The target is a bacterial pentapeptide repeat-containing protein.

Target sequence: MFNYFIGLTFLITTSPACAAIYQWFDGDDNGSLWLSNSIVEPYSDLSSEILWWANLENANLHHTNLMFTNLTFANLENANLSSSDLSNANLFNANLENADLAFTNFTGADLQFSDLENANMFYADFTDTNLSNIQNWETSYWLAARYTENTIFPNGMDPTVLGMIELTVPTPGILCMASFSLLLHRRRR

Starting nanobody, numbered sequentially along the chain: QVQLVESGGGSVQAGGSLRLSCAASGTTSSIKFLGWFRQAPGKEREGVAALRRSGGVTYYADSVKGRFTVSLDNAKNTVYLQMNSLKPEDTALYYCAARARVTTSSGRRIWLNYWGQGTQVTVSA

Every structure and binding outcome described here was computed, and none was measured.

## Design 1: W111T

The swap W111T replaced a CDR3 tryptophan that lay against the target's Asn75 and Asn95. It was predicted to be harmless but brought no gain, so the starting nanobody remained the current lead.

Thr111 only grazed Asn75, while the binder's Arg109 formed a new salt bridge with the target's Glu97. The indole ring may have contributed little against these polar side chains, or the new charge pair may have offset its loss.

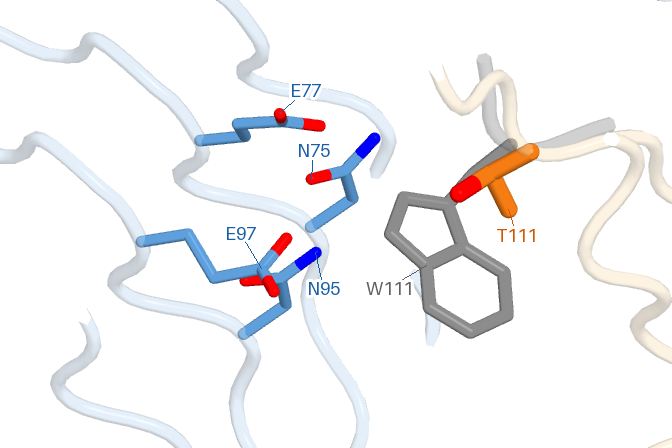
The W111T swap near the target's Asn75, Glu77, Asn95 and Glu97, with the old side chain in gray, the new one in orange and target residues in blue. In every panel, a dashed line is a polar contact in that particular model; the description keeps to bonds found in a majority of the models.

## Design 2: V57T

In CDR2, Val57 rested on the target's Phe92 and Phe113. With V57T, predicted binding was essentially unchanged, and the current lead kept its valine.

Thr57 touched the same phenylalanines, and the binder's Arg52 gained a contact with the target's Gln135. Threonine shares valine's size and β-branched shape and retains a methyl group, which probably allowed it to fit these rings despite its hydroxyl.

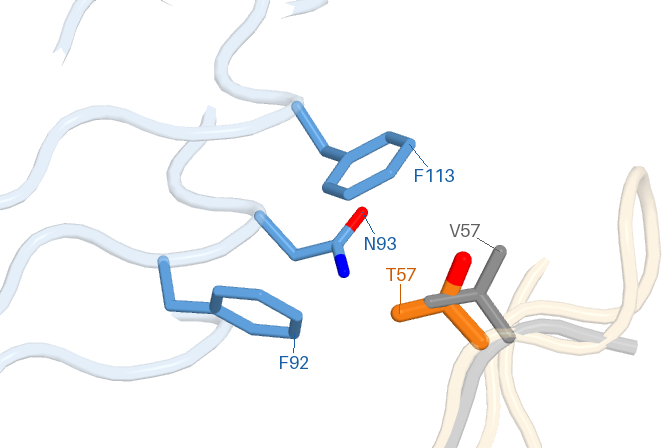
The V57T swap beside the target's Phe92, Asn93 and Phe113.

## Design 3: Y59I

Y59I altered a CDR2 tyrosine that contacted the target's Trp52, Thr72, Asn90 and Phe92 and made a hydrogen bond to Asn90. The design was predicted to bind more weakly than the current lead and was set aside.

The variant could not be placed on the target with confidence, leaving the contacts of Ile59 unknown. Isoleucine is hydrophobic, but it has neither a flat ring to lay against aromatic neighbors nor a hydroxyl to offer Asn90. Either deficit could have mattered.

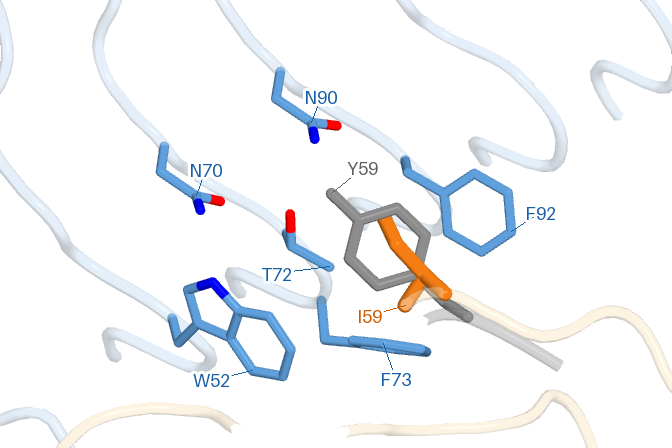
The Y59I swap with the target's Trp52, Thr72, Asn90 and Phe92.

## Design 4: G35S

Gly35, in CDR1, made only marginal contact with the target's Trp53. The swap G35S was predicted to be harmful, and glycine was retained.

No reliable binding geometry emerged for this variant, and the faint original contact did not explain the loss. Even a small side chain may have crowded the space beside Trp53 or disturbed the nanobody's own packing.

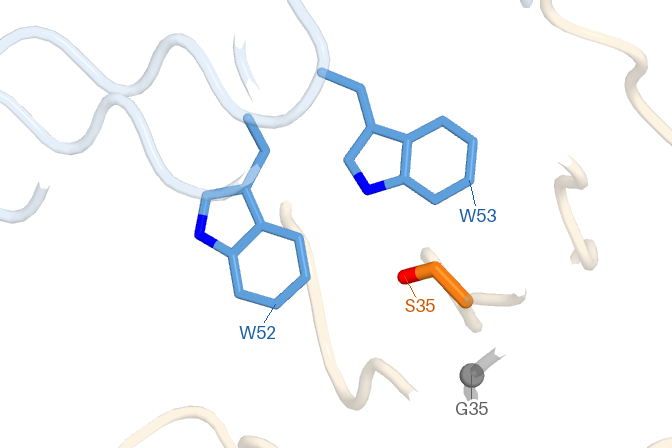
The G35S swap near the target's Trp52 and Trp53.

## Design 5: R99A

R99A trimmed a CDR3 arginine to a methyl group. Arg99 had leaned on the target's Trp53 and Asn75 and donated a hydrogen bond to the backbone of its Phe73. This design was inferior by the score and did not displace the current lead.

The modelled complex was too uncertain to assign new contacts. Alanine lacks the length to cover Trp53, the positive charge that can interact favorably with an aromatic face, and a side-chain donor for the target's backbone. The loss of some or all of these was the likely cause.

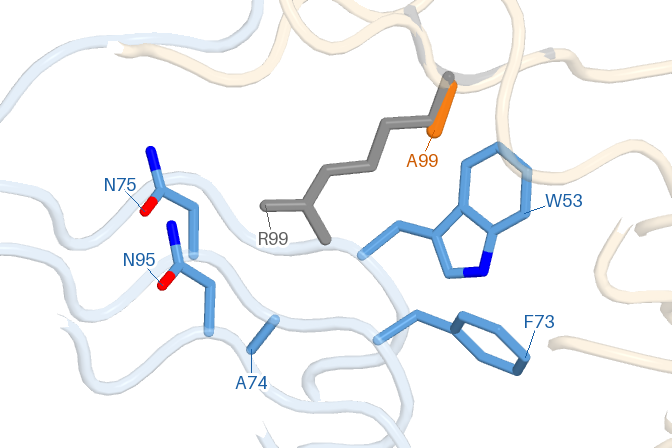
The R99A variant laid onto the earlier design's pose, with the target's Trp53, Phe73 and Asn75.

## Design 6: R99K

R99K substituted lysine for the same arginine, with its contacts to the target's Trp53, Asn75 and Phe73 backbone. The variant was predicted to bind more tightly and became the current lead.

Lys99 preserved the backbone hydrogen bond and the contact with Trp53, and it now lay against Phe73 in place of Asn75. Unlike alanine, lysine retained a long aliphatic stem and a charged donor. Its compact ammonium tip may have fitted between the target's rings more readily than arginine's broad guanidinium group.

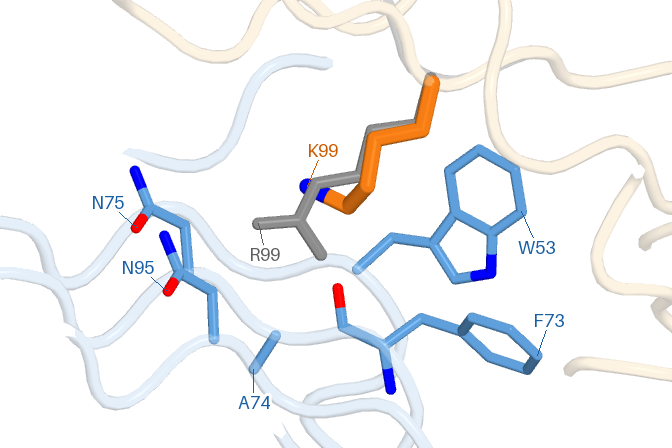
The R99K swap among the target's Trp53, Phe73 and Asn75.

## Design 7: N113D

The binder's Asn113, in CDR3, was hydrogen-bonded to the backbone of the target's Trp53. N113D exchanged its amide for a carboxylate of similar size. The design was far superior by the score and took over as the current lead, carrying R99K+N113D.

Asp113 lost the hydrogen bond and made only slight contact with Trp53. However, the binder's Lys99 now bonded to the Trp53 backbone, and its Arg52 gained a hydrogen bond to the target's Asn93. The benefit therefore appeared to be indirect. Aspartate cannot normally donate a hydrogen bond, so it may have left that backbone site to Lys99, and its negative charge may have helped to position the lysine.

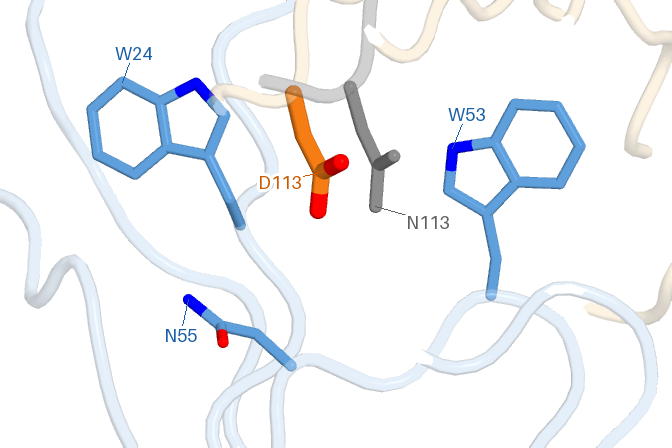
The N113D swap near the target's Trp24, Trp53 and Asn55.

## Design 8: K99Y

In the current lead, Lys99 sat against the target's Trp53 and Phe73 and bonded to the Trp53 backbone. The swap K99Y was predicted to be very harmful, and lysine stayed.

The prediction gave no dependable arrangement for the complex. A tyrosine might seem suited to aromatic neighbors, but it is rigid, bulky and uncharged. Taken with the alanine, arginine and lysine results, this suggested that the site favored a flexible, positively charged chain able to reach the target's backbone.

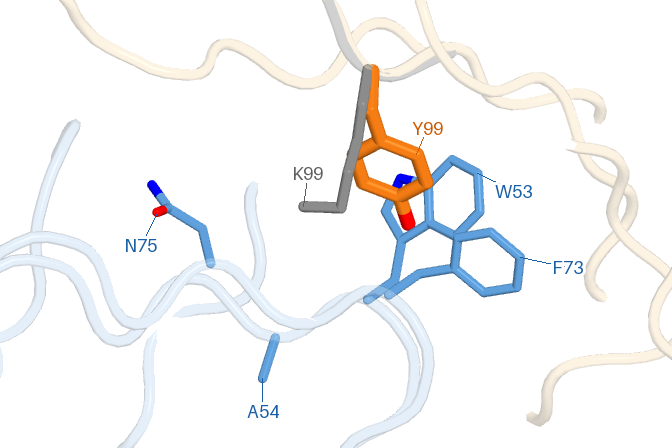
The K99Y variant laid onto the earlier design's pose, with the target's Trp53, Ala54, Phe73 and Asn75.

## Design 9: L34F

L34F enlarged a CDR1 leucine that only brushed the target's Trp53. It was predicted to be helpful, and the current lead became L34F+R99K+N113D.

Phe34 was just as peripheral to Trp53, so direct contacts did not account for the improvement. This position usually faces into the core of a nanobody, where a larger hydrophobic side chain might have steadied the strand bearing the binder's Phe33 and Gly35.

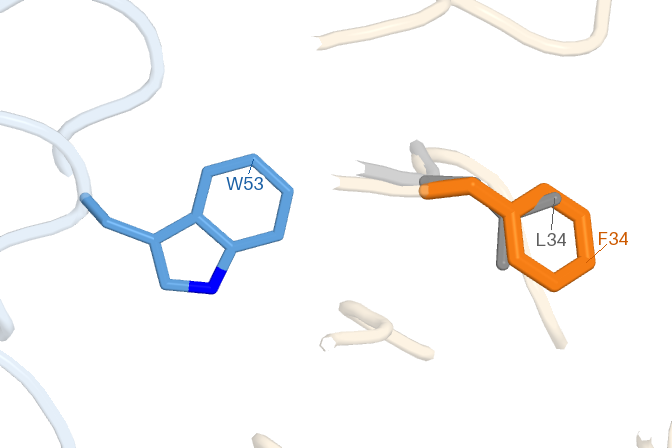
The L34F swap near the target's Trp53.

## Design 10: V57N

V57N placed an amide at the CDR2 position where valine met the target's Phe92 and Phe113. The design was predicted to bind much more weakly than the current lead and was dropped.

Asn57 still reached Phe113 but no longer touched Phe92. Because threonine had been tolerated here in an earlier background, polarity alone was an unlikely explanation. The β-branch and methyl group common to valine and threonine, both absent from asparagine, were probably what allowed a side chain to span these rings.

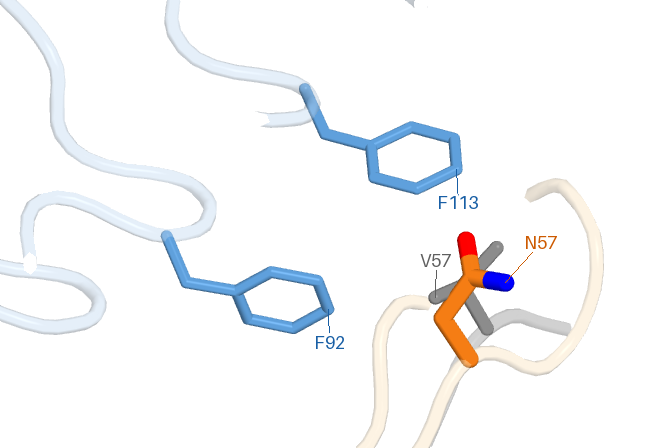
The V57N swap beside the target's Phe92 and Phe113.

## Design 11: F33S

Phe33, in CDR1, contacted the target's Trp53, Phe73 and Asn93. F33S replaced its ring with a small polar group. The swap was predicted to be neutral, which left the current lead in place.

Ser33 gave up Trp53, stayed in touch with Phe73 and formed a hydrogen bond to Asn93. Elsewhere, the binder's Trp111 gained contacts with the target's Glu77 and Glu97, including a hydrogen bond to the latter, while the binder's Tyr59 lost a contact it had acquired with Phe73. The new interactions plausibly compensated for the missing aromatic surface.

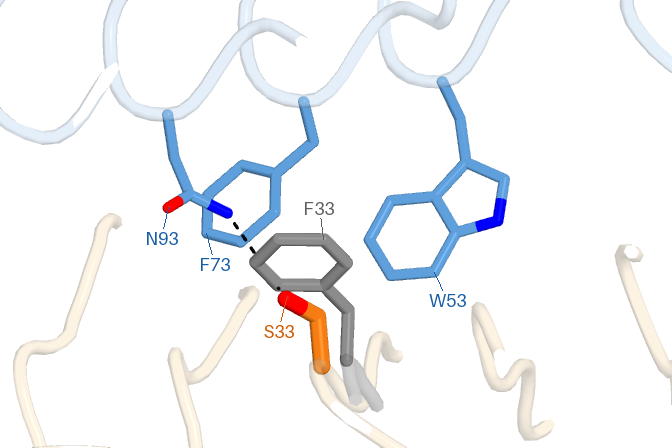
The F33S swap with the target's Trp53, Phe73 and Asn93.

## Design 12: A97H

At the base of CDR3, the binder's Ala97 lay directly against the target's Trp53. The design carrying A97H was markedly inferior by the score and was not taken forward.

Its position on the target could not be modelled with confidence. The imidazole probably intruded on the space that alanine left for Trp53. That reading agreed with the G35S result, in which enlarging another small residue near the same tryptophan had also been unfavorable.

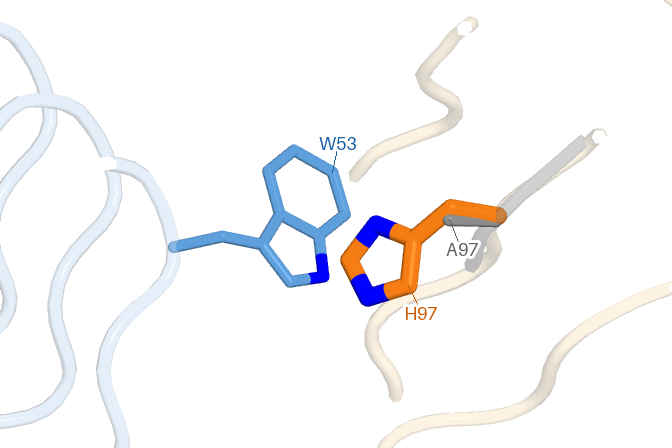
The A97H variant laid onto the earlier design's pose, with the target's Trp53.

## Design 13: Y59W

Y59W introduced a larger ring in CDR2, where Tyr59 now touched the target's Trp52, Thr72, Phe73 and Phe92 and was hydrogen-bonded to its Asn90. Much weaker binding was predicted, so the current lead kept tyrosine.

Trp59 maintained contact with Trp52, Thr72, Phe73 and Phe92, but the bond to Asn90 disappeared. Both isoleucine and tryptophan lacked the phenolic hydroxyl, and both fared worse than tyrosine. This pointed to the Asn90 bond as important, although a poorer fit of either side chain could also have contributed.

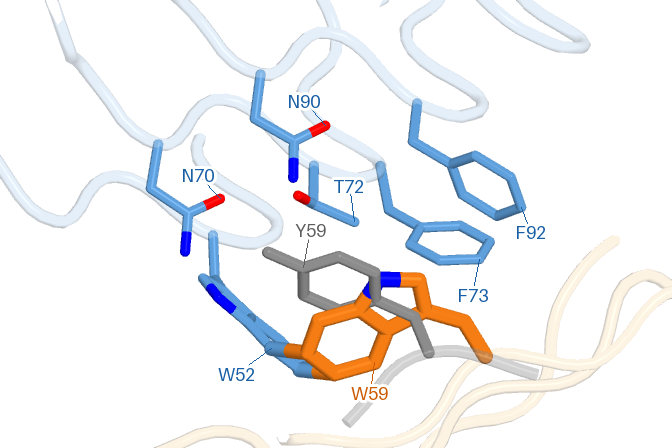
The Y59W swap with the target's Trp52, Thr72, Phe73, Asn90 and Phe92.

## Design 14: F33L

F33L put an aliphatic side chain in place of the CDR1 ring that lay against the target's Trp53, Phe73 and Asn93. It was predicted to be strongly harmful and was not adopted.

Leu33 retained Trp53 and Phe73 but lost Asn93, and a salt bridge between the binder's Arg109 and the target's Glu117 was also lost. Since serine had been tolerated, neither size nor aromaticity alone explained the result. Phenylalanine and serine each engaged Asn93, by packing and by hydrogen bonding respectively, and leucine's failure to do so may have been the difference.

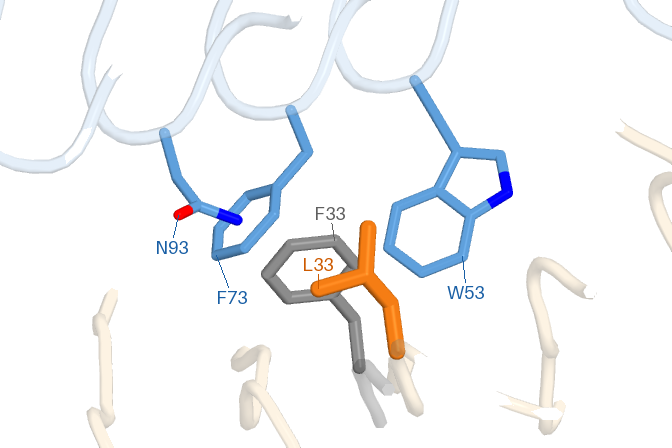
The F33L swap with the target's Trp53, Phe73 and Asn93.

## Design 15: R101K

Arg101, in CDR3, formed salt bridges with the target's Glu77 and Glu97. With R101K, the nanobody was predicted to bind more weakly, and the current lead was unchanged.

Lys101 paired only with Glu97, and a new hydrogen bond from the binder's Trp111 to that glutamate did not appear to make up the loss. Arginine's wide guanidinium group can probably bridge neighboring carboxylates better than lysine's ammonium group. The same swap had helped at position 99, where the surroundings were largely aromatic.

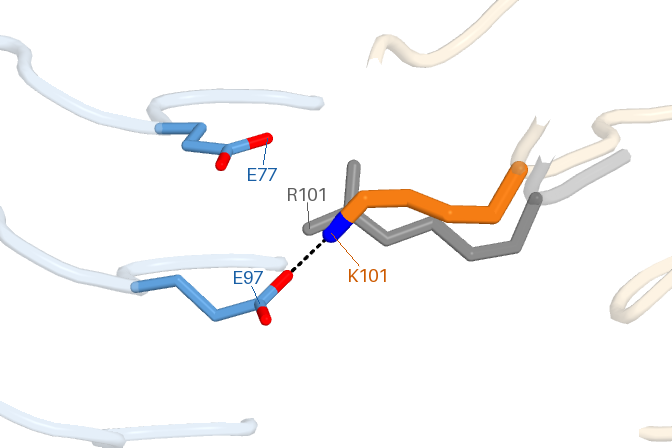
The R101K swap beside the target's Glu77 and Glu97.

## The resulting nanobody and the target's preferences

The best design overall carried L34F+R99K+N113D. It was predicted to bind much more tightly than the starting nanobody, and its interface was modelled with confidence.

Final sequence: QVQLVESGGGSVQAGGSLRLSCAASGTTSSIKFFGWFRQAPGKEREGVAALRRSGGVTYYADSVKGRFTVSLDNAKNTVYLQMNSLKPEDTALYYCAAKARVTTSSGRRIWLDYWGQGTQVTVSA

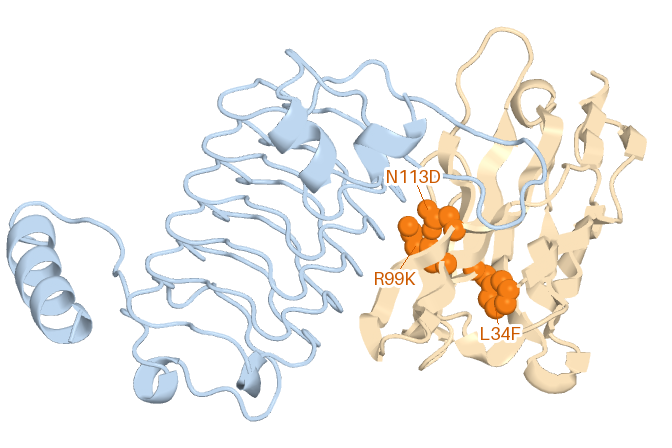
The whole final complex, with the target in pale blue, the binder in pale orange and the side chains that differ from the start as orange spheres.

The predictions favored a binder that made room for the target's Trp53 and Phe73 while bonding to the nearby backbone. Around these rings, they preferred the small Gly35 and Ala97 and the slender, charged Lys99, paired with aspartate at binder position 113. Binder position 33 did best with a residue that also engaged the target's Asn93, either phenylalanine or serine. Phenylalanine was favored at position 34, probably for an indirect reason.

In CDR2, the predictions favored Tyr59, which joined aromatic packing to a hydrogen bond with the target's Asn90, and a β-branched valine or threonine at position 57 against the target's Phe92 and Phe113. The acidic patch of Glu77 and Glu97 was best served by the binder's Arg101, whereas its Trp111 was replaceable in the starting design. Further modelled contacts went untested by direct swaps: the binder's Phe37, Ala50 and Arg52 met the target's Trp53, Phe73 and Asn93 respectively, its Arg45 and Trp115 met Trp24, its Arg108 paired with Glu57, and its Arg109 paired with Glu97 and Glu117.

The predictions disfavored added bulk at binder positions 35 and 97, alanine or tyrosine at 99, leucine at 33, asparagine at 57, isoleucine or tryptophan at 59, and lysine at 101. Matching a residue's general class was often insufficient, and the favored side chains were mostly those whose shape and hydrogen-bonding groups suited their particular neighbors on the target.